# Editing a nanobody against DsbC

The target was the disulphide bond corrector protein DsbC from Hydrocarboniphaga, possibly a single domain of it.

Target sequence: MLAASLMLTAACPADAGSLLKPRDSAPAILPVNDAFQLQPVLWRDGKLDISLDIAPGCYLYRDKIQVEVLEPTGLKLGRVALPPGELHQDEHFGVVRVFRQQLAVQHRVDHPPQRLRIRYQGCAEGLVCYPPQVREVTVESLR

Starting nanobody, numbered sequentially rather than by an antibody scheme: EVQLVESGGGLVQAGGSLRLSCVASGIDVEKRYLAWYRQPPGNERDWVATIFKERTYYADSVKGRFTVSRDNAKNTLYLQMNSLEPEDTATYYCWDFFLDIWGQGTLVTVSS

Co-folded model of the target and the binder:
Amino acid sequence: MLAASLMLTAACPADAGSLLKPRDSAPAILPVNDAFQLQPVLWRDGKLDISLDIAPGCYLYRDKIQVEVLEPTGLKLGRVALPPGELHQDEHFGVVRVFRQQLAVQHRVDHPPQRLRIRYQGCAEGLVCYPPQVREVTVESLR
Amino acid sequence: EVQLVESGGGLVQAGGSLRLSCVASGIDVEKRYLAWYRQPPGNERDWVATIFKERTYYADSVKGRFTVSRDNAKNTLYLQMNSLEPEDTATYYCWDFFLDIWGQGTLVTVSS
Repeated sequence: MLAASLMLTAACPADAGSLLKPRDSAPAILPVNDAFQLQPVLWRDGKLDISLDIAPGCYLYRDKIQVEVLEPTGLKLGRVALPPGELHQDEHFGVVRVFRQQLAVQHRVDHPPQRLRIRYQGCAEGLVCYPPQVREVTVESLR
Repeated sequence: EVQLVESGGGLVQAGGSLRLSCVASGIDVEKRYLAWYRQPPGNERDWVATIFKERTYYADSVKGRFTVSRDNAKNTLYLQMNSLEPEDTATYYCWDFFLDIWGQGTLVTVSS
């Protein structure tokens, strides 16, 4: 038994302290940059990599993703192909497509962009929705 | 035309109270996801409080001191701010999620 003192460790005295604490009546609400973490934007061999990590319980609206080149002026990305996403019944917009966990986008562009403007918007499901985010970032060109 | 117009800001001593109003036109505050944000001088706009249906949410820094509410007859969103601290000094904005419309803001200054 080995198992005794151990098996019920899931209900052990260490957890008694947390069981005696009042549970939060509402879950913690992440700051927007913790809910949606834009990774460094990379360009290598004609390929632009954009990645957003999405916290558990959060999602991004597919239709709110936009990417535009700020520098050099005049460089256009064209249509950036996004993954399909998941269908979601949204309290605000009805049936929409969303991303959970991660949005990863690879886009071909022959000339390295230097700076981008990336727009995205999402929510913590059942809690709050965030305003549209606008991130102006420097692209890291890898060779 | 949708407009949100904030008012009620001003100068107040630490420990004091203020109530901000956001009068809406072109939308019904009862049906909308609405929030208060604030922008401290020289800083980014920070979330303060949200109201949607019967649900309200607050930033940790204001929990227990601030209360968001609505008056549907006056089509007005309120932010009751109690126990004000100098760190609450900011321009306060109301925001409509669905249309992404902001008010012009109202300045709150909390002096020591």

Every structure and binding effect described here was computed, not measured.

## Design 1: Phe52→Leu

The binder's Phe52, in CDR2, lay against the target's Glu91 and His92. Per the model, Phe52→Leu probably impaired recognition of the target severely. No reliable binding arrangement emerged, and the starting design remained the running best. Leucine is hydrophobic but lacks a flat ring, which may have been needed to cover these two loop residues.

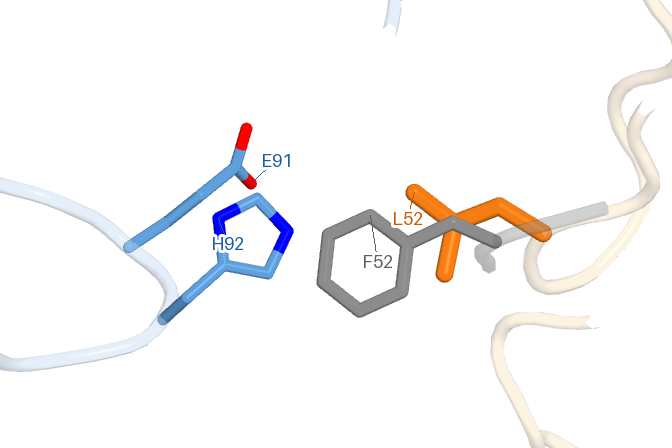
Phe52→Leu beside the target's Glu91 and His92, with the old side chain gray, the new one orange and target residues blue. Here and below, any dashes link polar atoms that lie close in one sampled model; the discussion ignores those that don't recur across predictions.

## Design 2: Phe52→Leu and Trp95→Phe

Phe52→Leu was paired with an edit to the binder's Trp95, in CDR3, which rested on the target's Tyr130 and Pro131. Predicted affinity for this variant fell steeply. The complex could not be modelled with confidence, and both edits were dropped. Since Leu52 alone had done similar damage, the result said little about the smaller ring at 95.

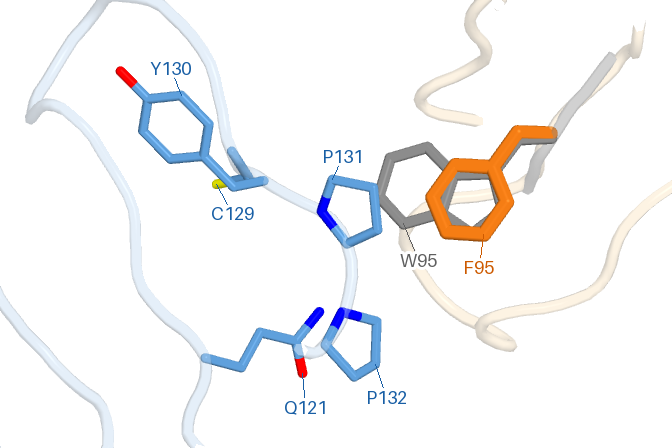
Trp95→Phe, laid onto the earlier pose, near the target's Cys129, Tyr130 and Pro131.

## Design 3: Tyr57→Phe and Phe98→Leu

In CDR2, the binder's Tyr57 touched the target's Ile29, Leu127 and Val128 and hydrogen-bonded to the Gly126 backbone. In CDR3, Phe98 met the target's Phe93. Together, Tyr57→Phe and Phe98→Leu gave a tighter predicted binder, which became the running best.

Phe57 kept Leu127 and Val128 but lost Ile29 and the hydrogen bond, while Leu98 still reached Phe93. The contacts did not explain the gain, and neither edit could be credited alone.

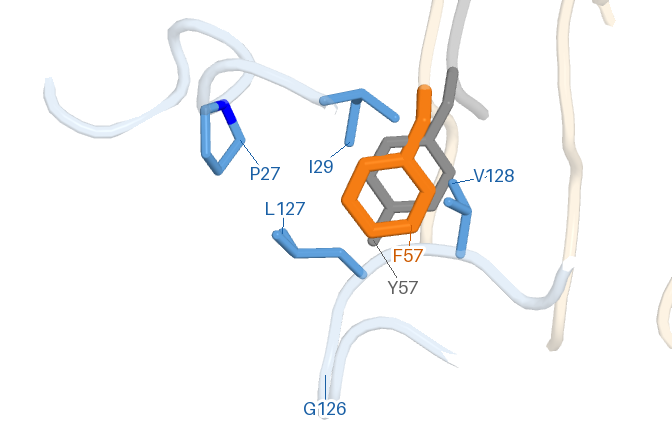
Tyr57→Phe with the target's Ile29, Gly126, Leu127 and Val128.

## Design 4: Phe52→Ile and Leu98→Val

The binder's Phe52 covered the target's Glu91 and His92, and Leu98 touched the target's Phe93. The predicted effect of these two edits on binding was strongly unfavorable. The variant had no dependable placement and was set aside. Losing the ring at 52 was again a plausible cause, though the shorter Val98 may have contributed.

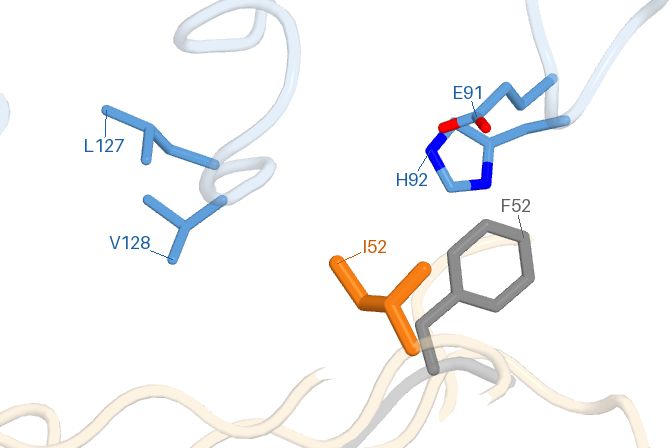
Phe52→Ile, laid onto the earlier pose, near the target's Glu91 and His92.

## Design 5: Tyr33→Leu

The binder's Tyr33, in CDR1, contacted the target's His92, Val128 and Cys129 and hydrogen-bonded to the Cys129 backbone. Checked in silico, Tyr33→Leu looked like a major downgrade. No convincing complex formed, and the edit was discarded. Leucine has neither a ring nor a polar group, so it probably fitted poorly and left that backbone without a partner.

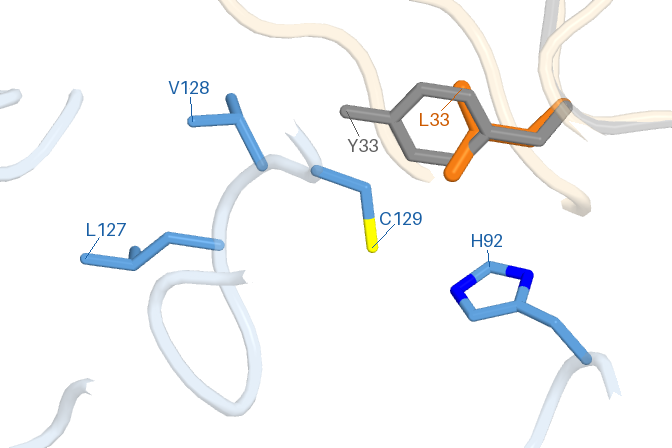
Tyr33→Leu, laid onto the earlier pose, near the target's His92, Val128 and Cys129.

## Design 6: Phe57→Val and Leu98→Phe

The binder's Phe57 sat on the target's Leu127 and Val128, and Leu98 on the target's Phe93. Per the model, these edits probably left recognition about as it was, so design 3 stayed the running best.

Val57 only grazed Ile29, Leu127 and Val128, while Phe98 maintained contact with Phe93. Either both edits mattered little or their effects cancelled.

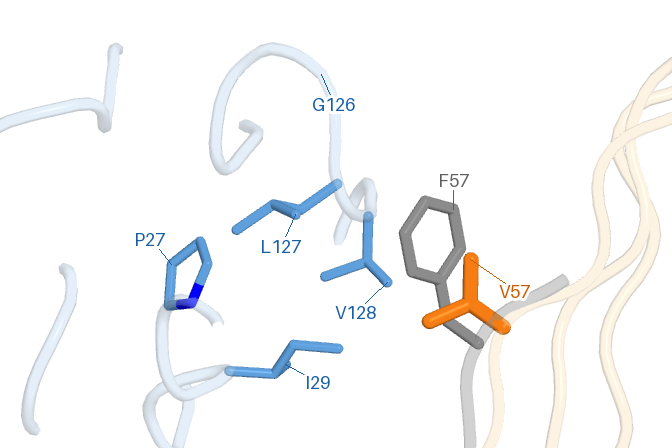
Phe57→Val with the target's Ile29, Leu127 and Val128.

## Design 7: Phe52→Leu

This edit, now made in design 3, again replaced the binder ring lying on the target's Glu91 and His92. Predicted affinity dropped sharply, and Phe52 was retained. This time a modelled complex showed Leu52 scarcely reaching either residue, supporting the idea that the site needed a broad, flat side chain.

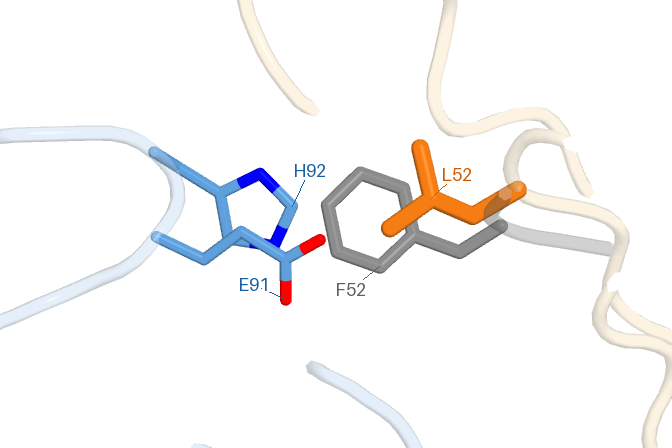
Phe52→Leu beside the target's Glu91 and His92.

## Design 8: Phe52→Thr and Phe57→Tyr

Both edits fell in the binder's CDR2, where Phe52 met the target's Glu91 and His92, and Phe57 its Leu127 and Val128. The resulting design was predicted to bind more loosely than the running best and was not kept.

Tyr57 recovered Ile29 and the Gly126 backbone hydrogen bond, and the binder's Thr50 gained contact with Val128. However, Thr52 merely brushed Leu127, and the binder's Arg55 lost its salt bridge to Glu91. Giving up the hold on Glu91 and His92 probably outweighed the gains.

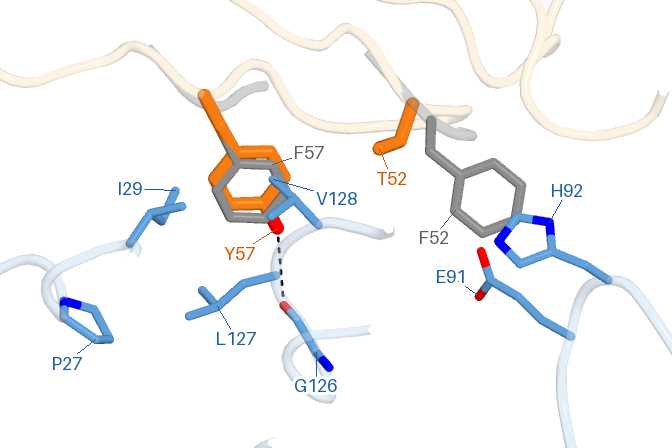
Phe52→Thr and Phe57→Tyr with the target's Glu91, His92, Gly126, Leu127 and Val128.

## Design 9: Tyr33→Glu and Phe97→Trp

The binder's Tyr33 touched the target's His92, Val128 and Cys129, bonding to the Cys129 backbone. Phe97, in CDR3, lay among the target's Tyr61, His92, Phe93 and Cys129. For predicted binding, the pair was unfavorable, and neither edit was carried forward.

Glu33 lost Val128, which the binder's Thr50 picked up, but kept the backbone bond and added a hydrogen bond to His92. Trp97 added Cys123 and a hydrogen bond to the Tyr130 backbone. These contacts did not account for the decline, though burying a charge or fitting a larger ring may have been costly.

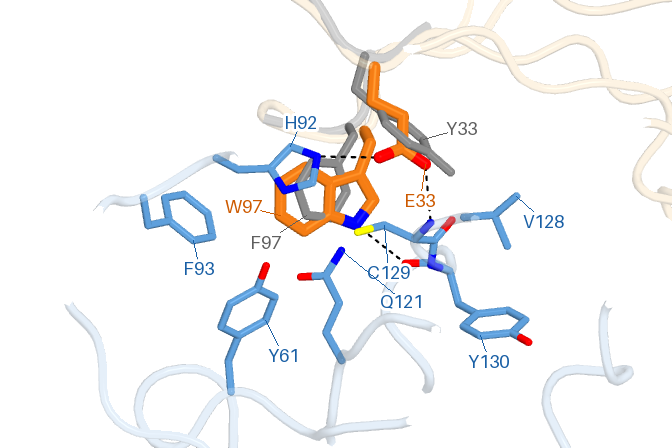
Tyr33→Glu and Phe97→Trp with the target's Tyr61, His92, Phe93, Cys129 and Tyr130.

## Design 10: Asp100→Thr

The binder's Asp100, in CDR3, rested against the target's Pro132. Computationally, Asp100→Thr looked like a downgrade, so aspartate stayed. Thr100 still touched Pro132, and the binder's Arg55 gained a hydrogen bond to the target's Gly126 backbone. The contacts offered no explanation for the loss.

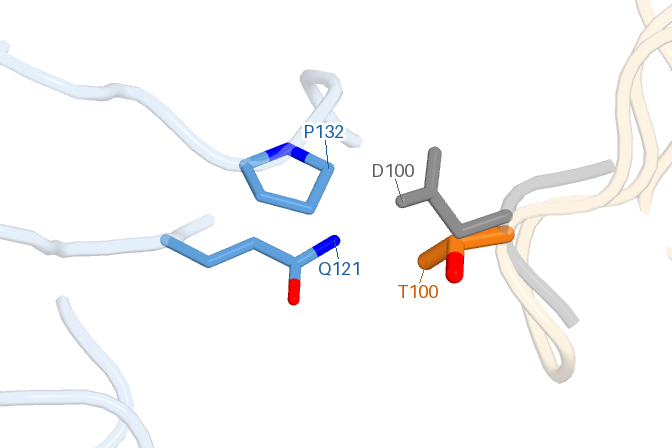
Asp100→Thr near the target's Gln121 and Pro132.

## Design 11: Phe57→Val

The binder's Phe57, lying on the target's Leu127 and Val128, was now edited alone. Per the model, Phe57→Val probably enhanced recognition, and this design became the running best.

Val57 settled against Ile29 and Val128, suggesting that a compact hydrophobic group suited this aliphatic patch. Design 6 had differed only in carrying Phe98 and had shown no gain, so leucine appeared preferable at 98, at least alongside Val57.

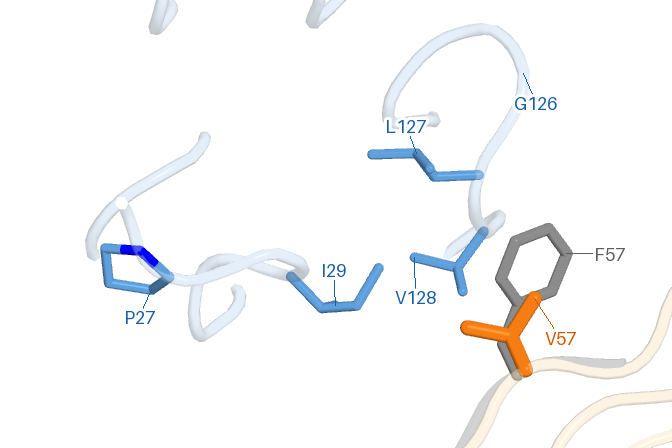
Phe57→Val with the target's Ile29, Leu127 and Val128.

## Design 12: Phe97→Leu and Leu99→Tyr

In the running best, the binder's Phe97 touched the target's Tyr61, His92, Phe93, Cys123 and Cys129, while its CDR3 neighbor Leu99 had no consistent target contact. Predicted affinity for the double variant went down, and it was not adopted.

The nanobody bound differently in the model. Leu97 moved to the target's Ile29, Leu30 and Pro31, forming a backbone-to-backbone hydrogen bond with Val32, and Tyr99 met Pro131. This arrangement was apparently poorer, but either edit could have prompted it.

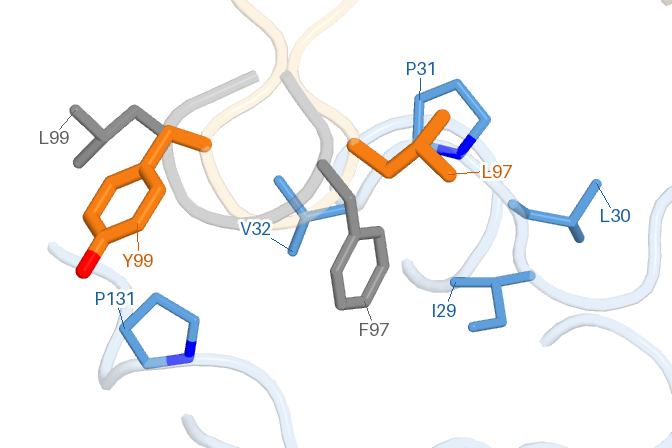
Phe97→Leu and Leu99→Tyr, with the old binder laid onto the new pose, near the target's Ile29, Leu30, Pro31, Val32 and Pro131.

## Design 13: Val57→Ile and Asp100→Met

The binder's Val57 contacted the target's Ile29 and Val128, and Asp100 the target's Pro132. These edits yielded a much looser predicted binder, with no trustworthy placement, and were discarded. Position 57 had accommodated larger residues and Asp100 had already proved sensitive, making Met100 the likelier cause, though this was not isolated.

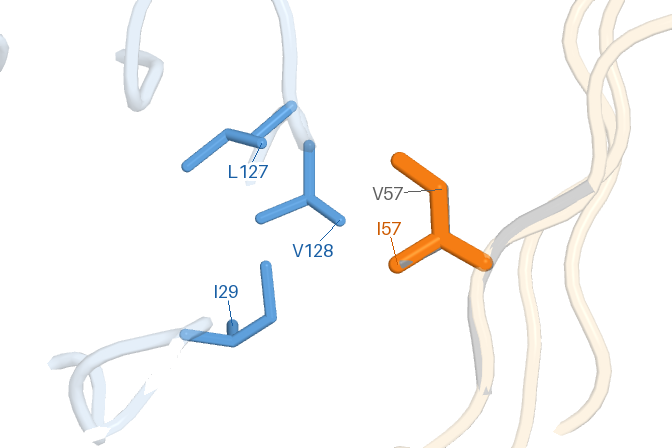
Val57→Ile, laid onto the earlier pose, near the target's Ile29, Leu127 and Val128.

## Design 14: Phe52→Leu and Arg55→Leu

The binder's Phe52 lay on the target's Glu91 and His92, while Arg55, also in CDR2, formed a salt bridge with Glu91. The computed effect on binding was highly unfavorable. No reliable complex emerged, and design 11 remained the running best. Leu55 could not form a salt bridge, but Leu52 alone had been so damaging that any extra cost was hidden.

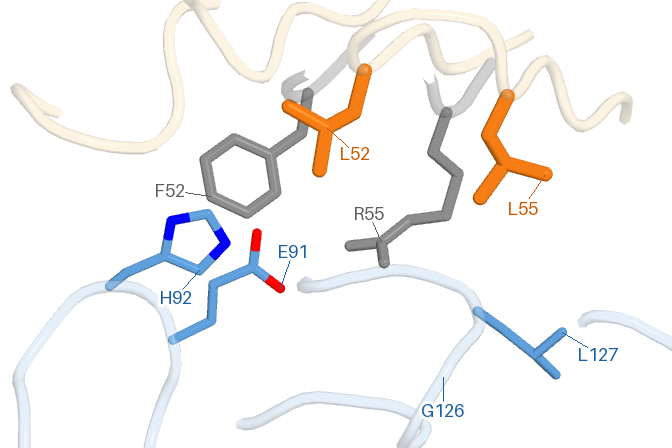
Phe52→Leu and Arg55→Leu near the target's Glu91, His92, Gly126 and Leu127.

## Design 15: Tyr33→Lys and Phe97→Tyr

The binder's Tyr33 bonded to the target's Cys129 backbone and touched His92 and Val128. Phe97 shared His92 and Cys129 and also reached Tyr61, Phe93 and Cys123. In silico, the pair looked like a severe downgrade and was dropped. The binder's position was left uncertain. A flexible, charged lysine or an added hydroxyl might each have suited this closely packed site poorly.

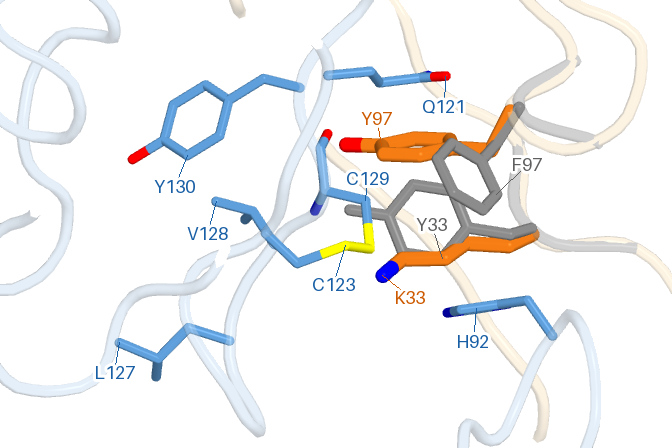
Tyr33→Lys and Phe97→Tyr, laid onto the earlier pose, near the target's His92, Cys123, Val128 and Cys129.

## Design 16: Tyr33→His and Phe97→Leu

The binder's Tyr33 and Phe97 both met the target's His92 and Cys129, with Tyr33 also on Val128 and Phe97 on Tyr61, Phe93 and Cys123. Per the model, these edits probably enhanced recognition, making this the running best.

His33 retained His92, Cys129 and the backbone hydrogen bond, while Leu97 kept His92, Phe93 and Cys129. The binder's Thr50 took up Val128, and its Arg55 gained contact with Gly126, including a backbone hydrogen bond. The smaller side chains may have let the binder seat better, though their contributions could not be separated. Leu97 stayed at the original site here, so it did not by itself dictate the shift in design 12.

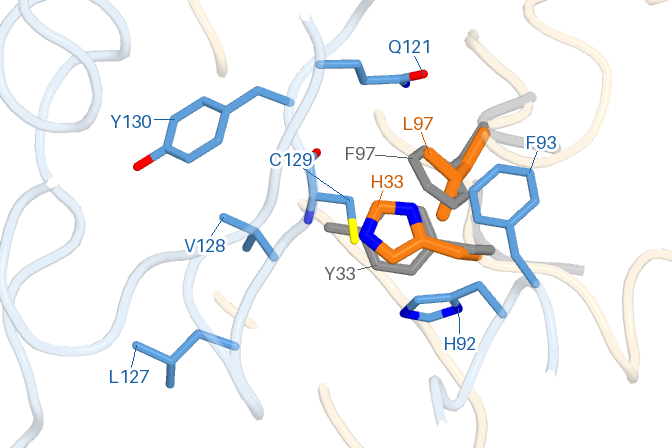
Tyr33→His and Phe97→Leu with the target's His92, Phe93, Val128 and Cys129.

## What this target wants from a binder

Design 16 was the best overall, carrying Tyr33→His, Tyr57→Val, Phe97→Leu and Phe98→Leu. It was predicted to bind far better than the start, with a confidently modelled interface.

Final sequence: EVQLVESGGGLVQAGGSLRLSCVASGIDVEKRHLAWYRQPPGNERDWVATIFKERTVYADSVKGRFTVSRDNAKNTLYLQMNSLEPEDTATYYCWDLLLDIWGQGTLVTVSS

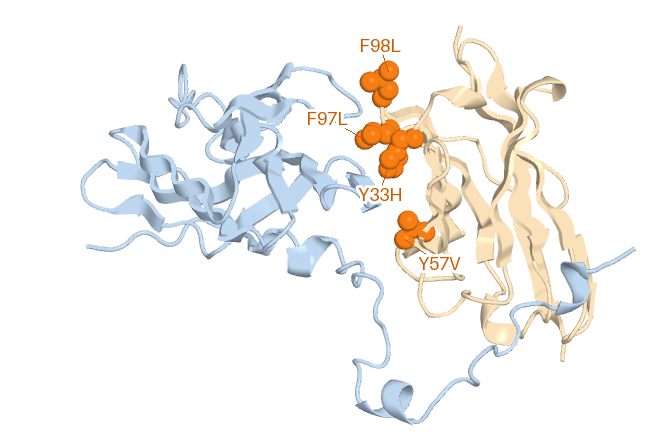
The final complex, with the target pale blue, the binder pale orange and side chains differing from the start as orange spheres.

The predictions favored a binder gripping both the target's Glu91–Phe93 loop and its Leu127–Tyr130 strand. On the binder, that meant an aromatic ring at 52 over Glu91 and His92, and a ring able to hydrogen-bond to the Cys129 backbone at 33. Compact hydrophobic residues were favored nearby: Val57 against Ile29 and Val128, Leu98 against Phe93, and Leu97 when paired with His33. Aspartate was preferred at 100, for reasons that remained unclear.

Other contacts were present but never tested alone. The binder's Arg55 paired with the target's Glu91, Trp47 and Thr50 met Val128, and Tyr37, Trp95 and Trp102 gathered around Pro131. The target's Asp24 formed a salt bridge with the binder's Lys63 but also lay near the like-charged Asp60.

The predictions weighed most clearly against losing the binder's ring at 52, placing leucine at 33 or replacing Asp100. Charged residues at 33 and larger rings at 97 also fared poorly, though they were only tried together. Extra contacts and hydrogen bonds did not reliably improve predicted binding, and every retained edit made a side chain smaller.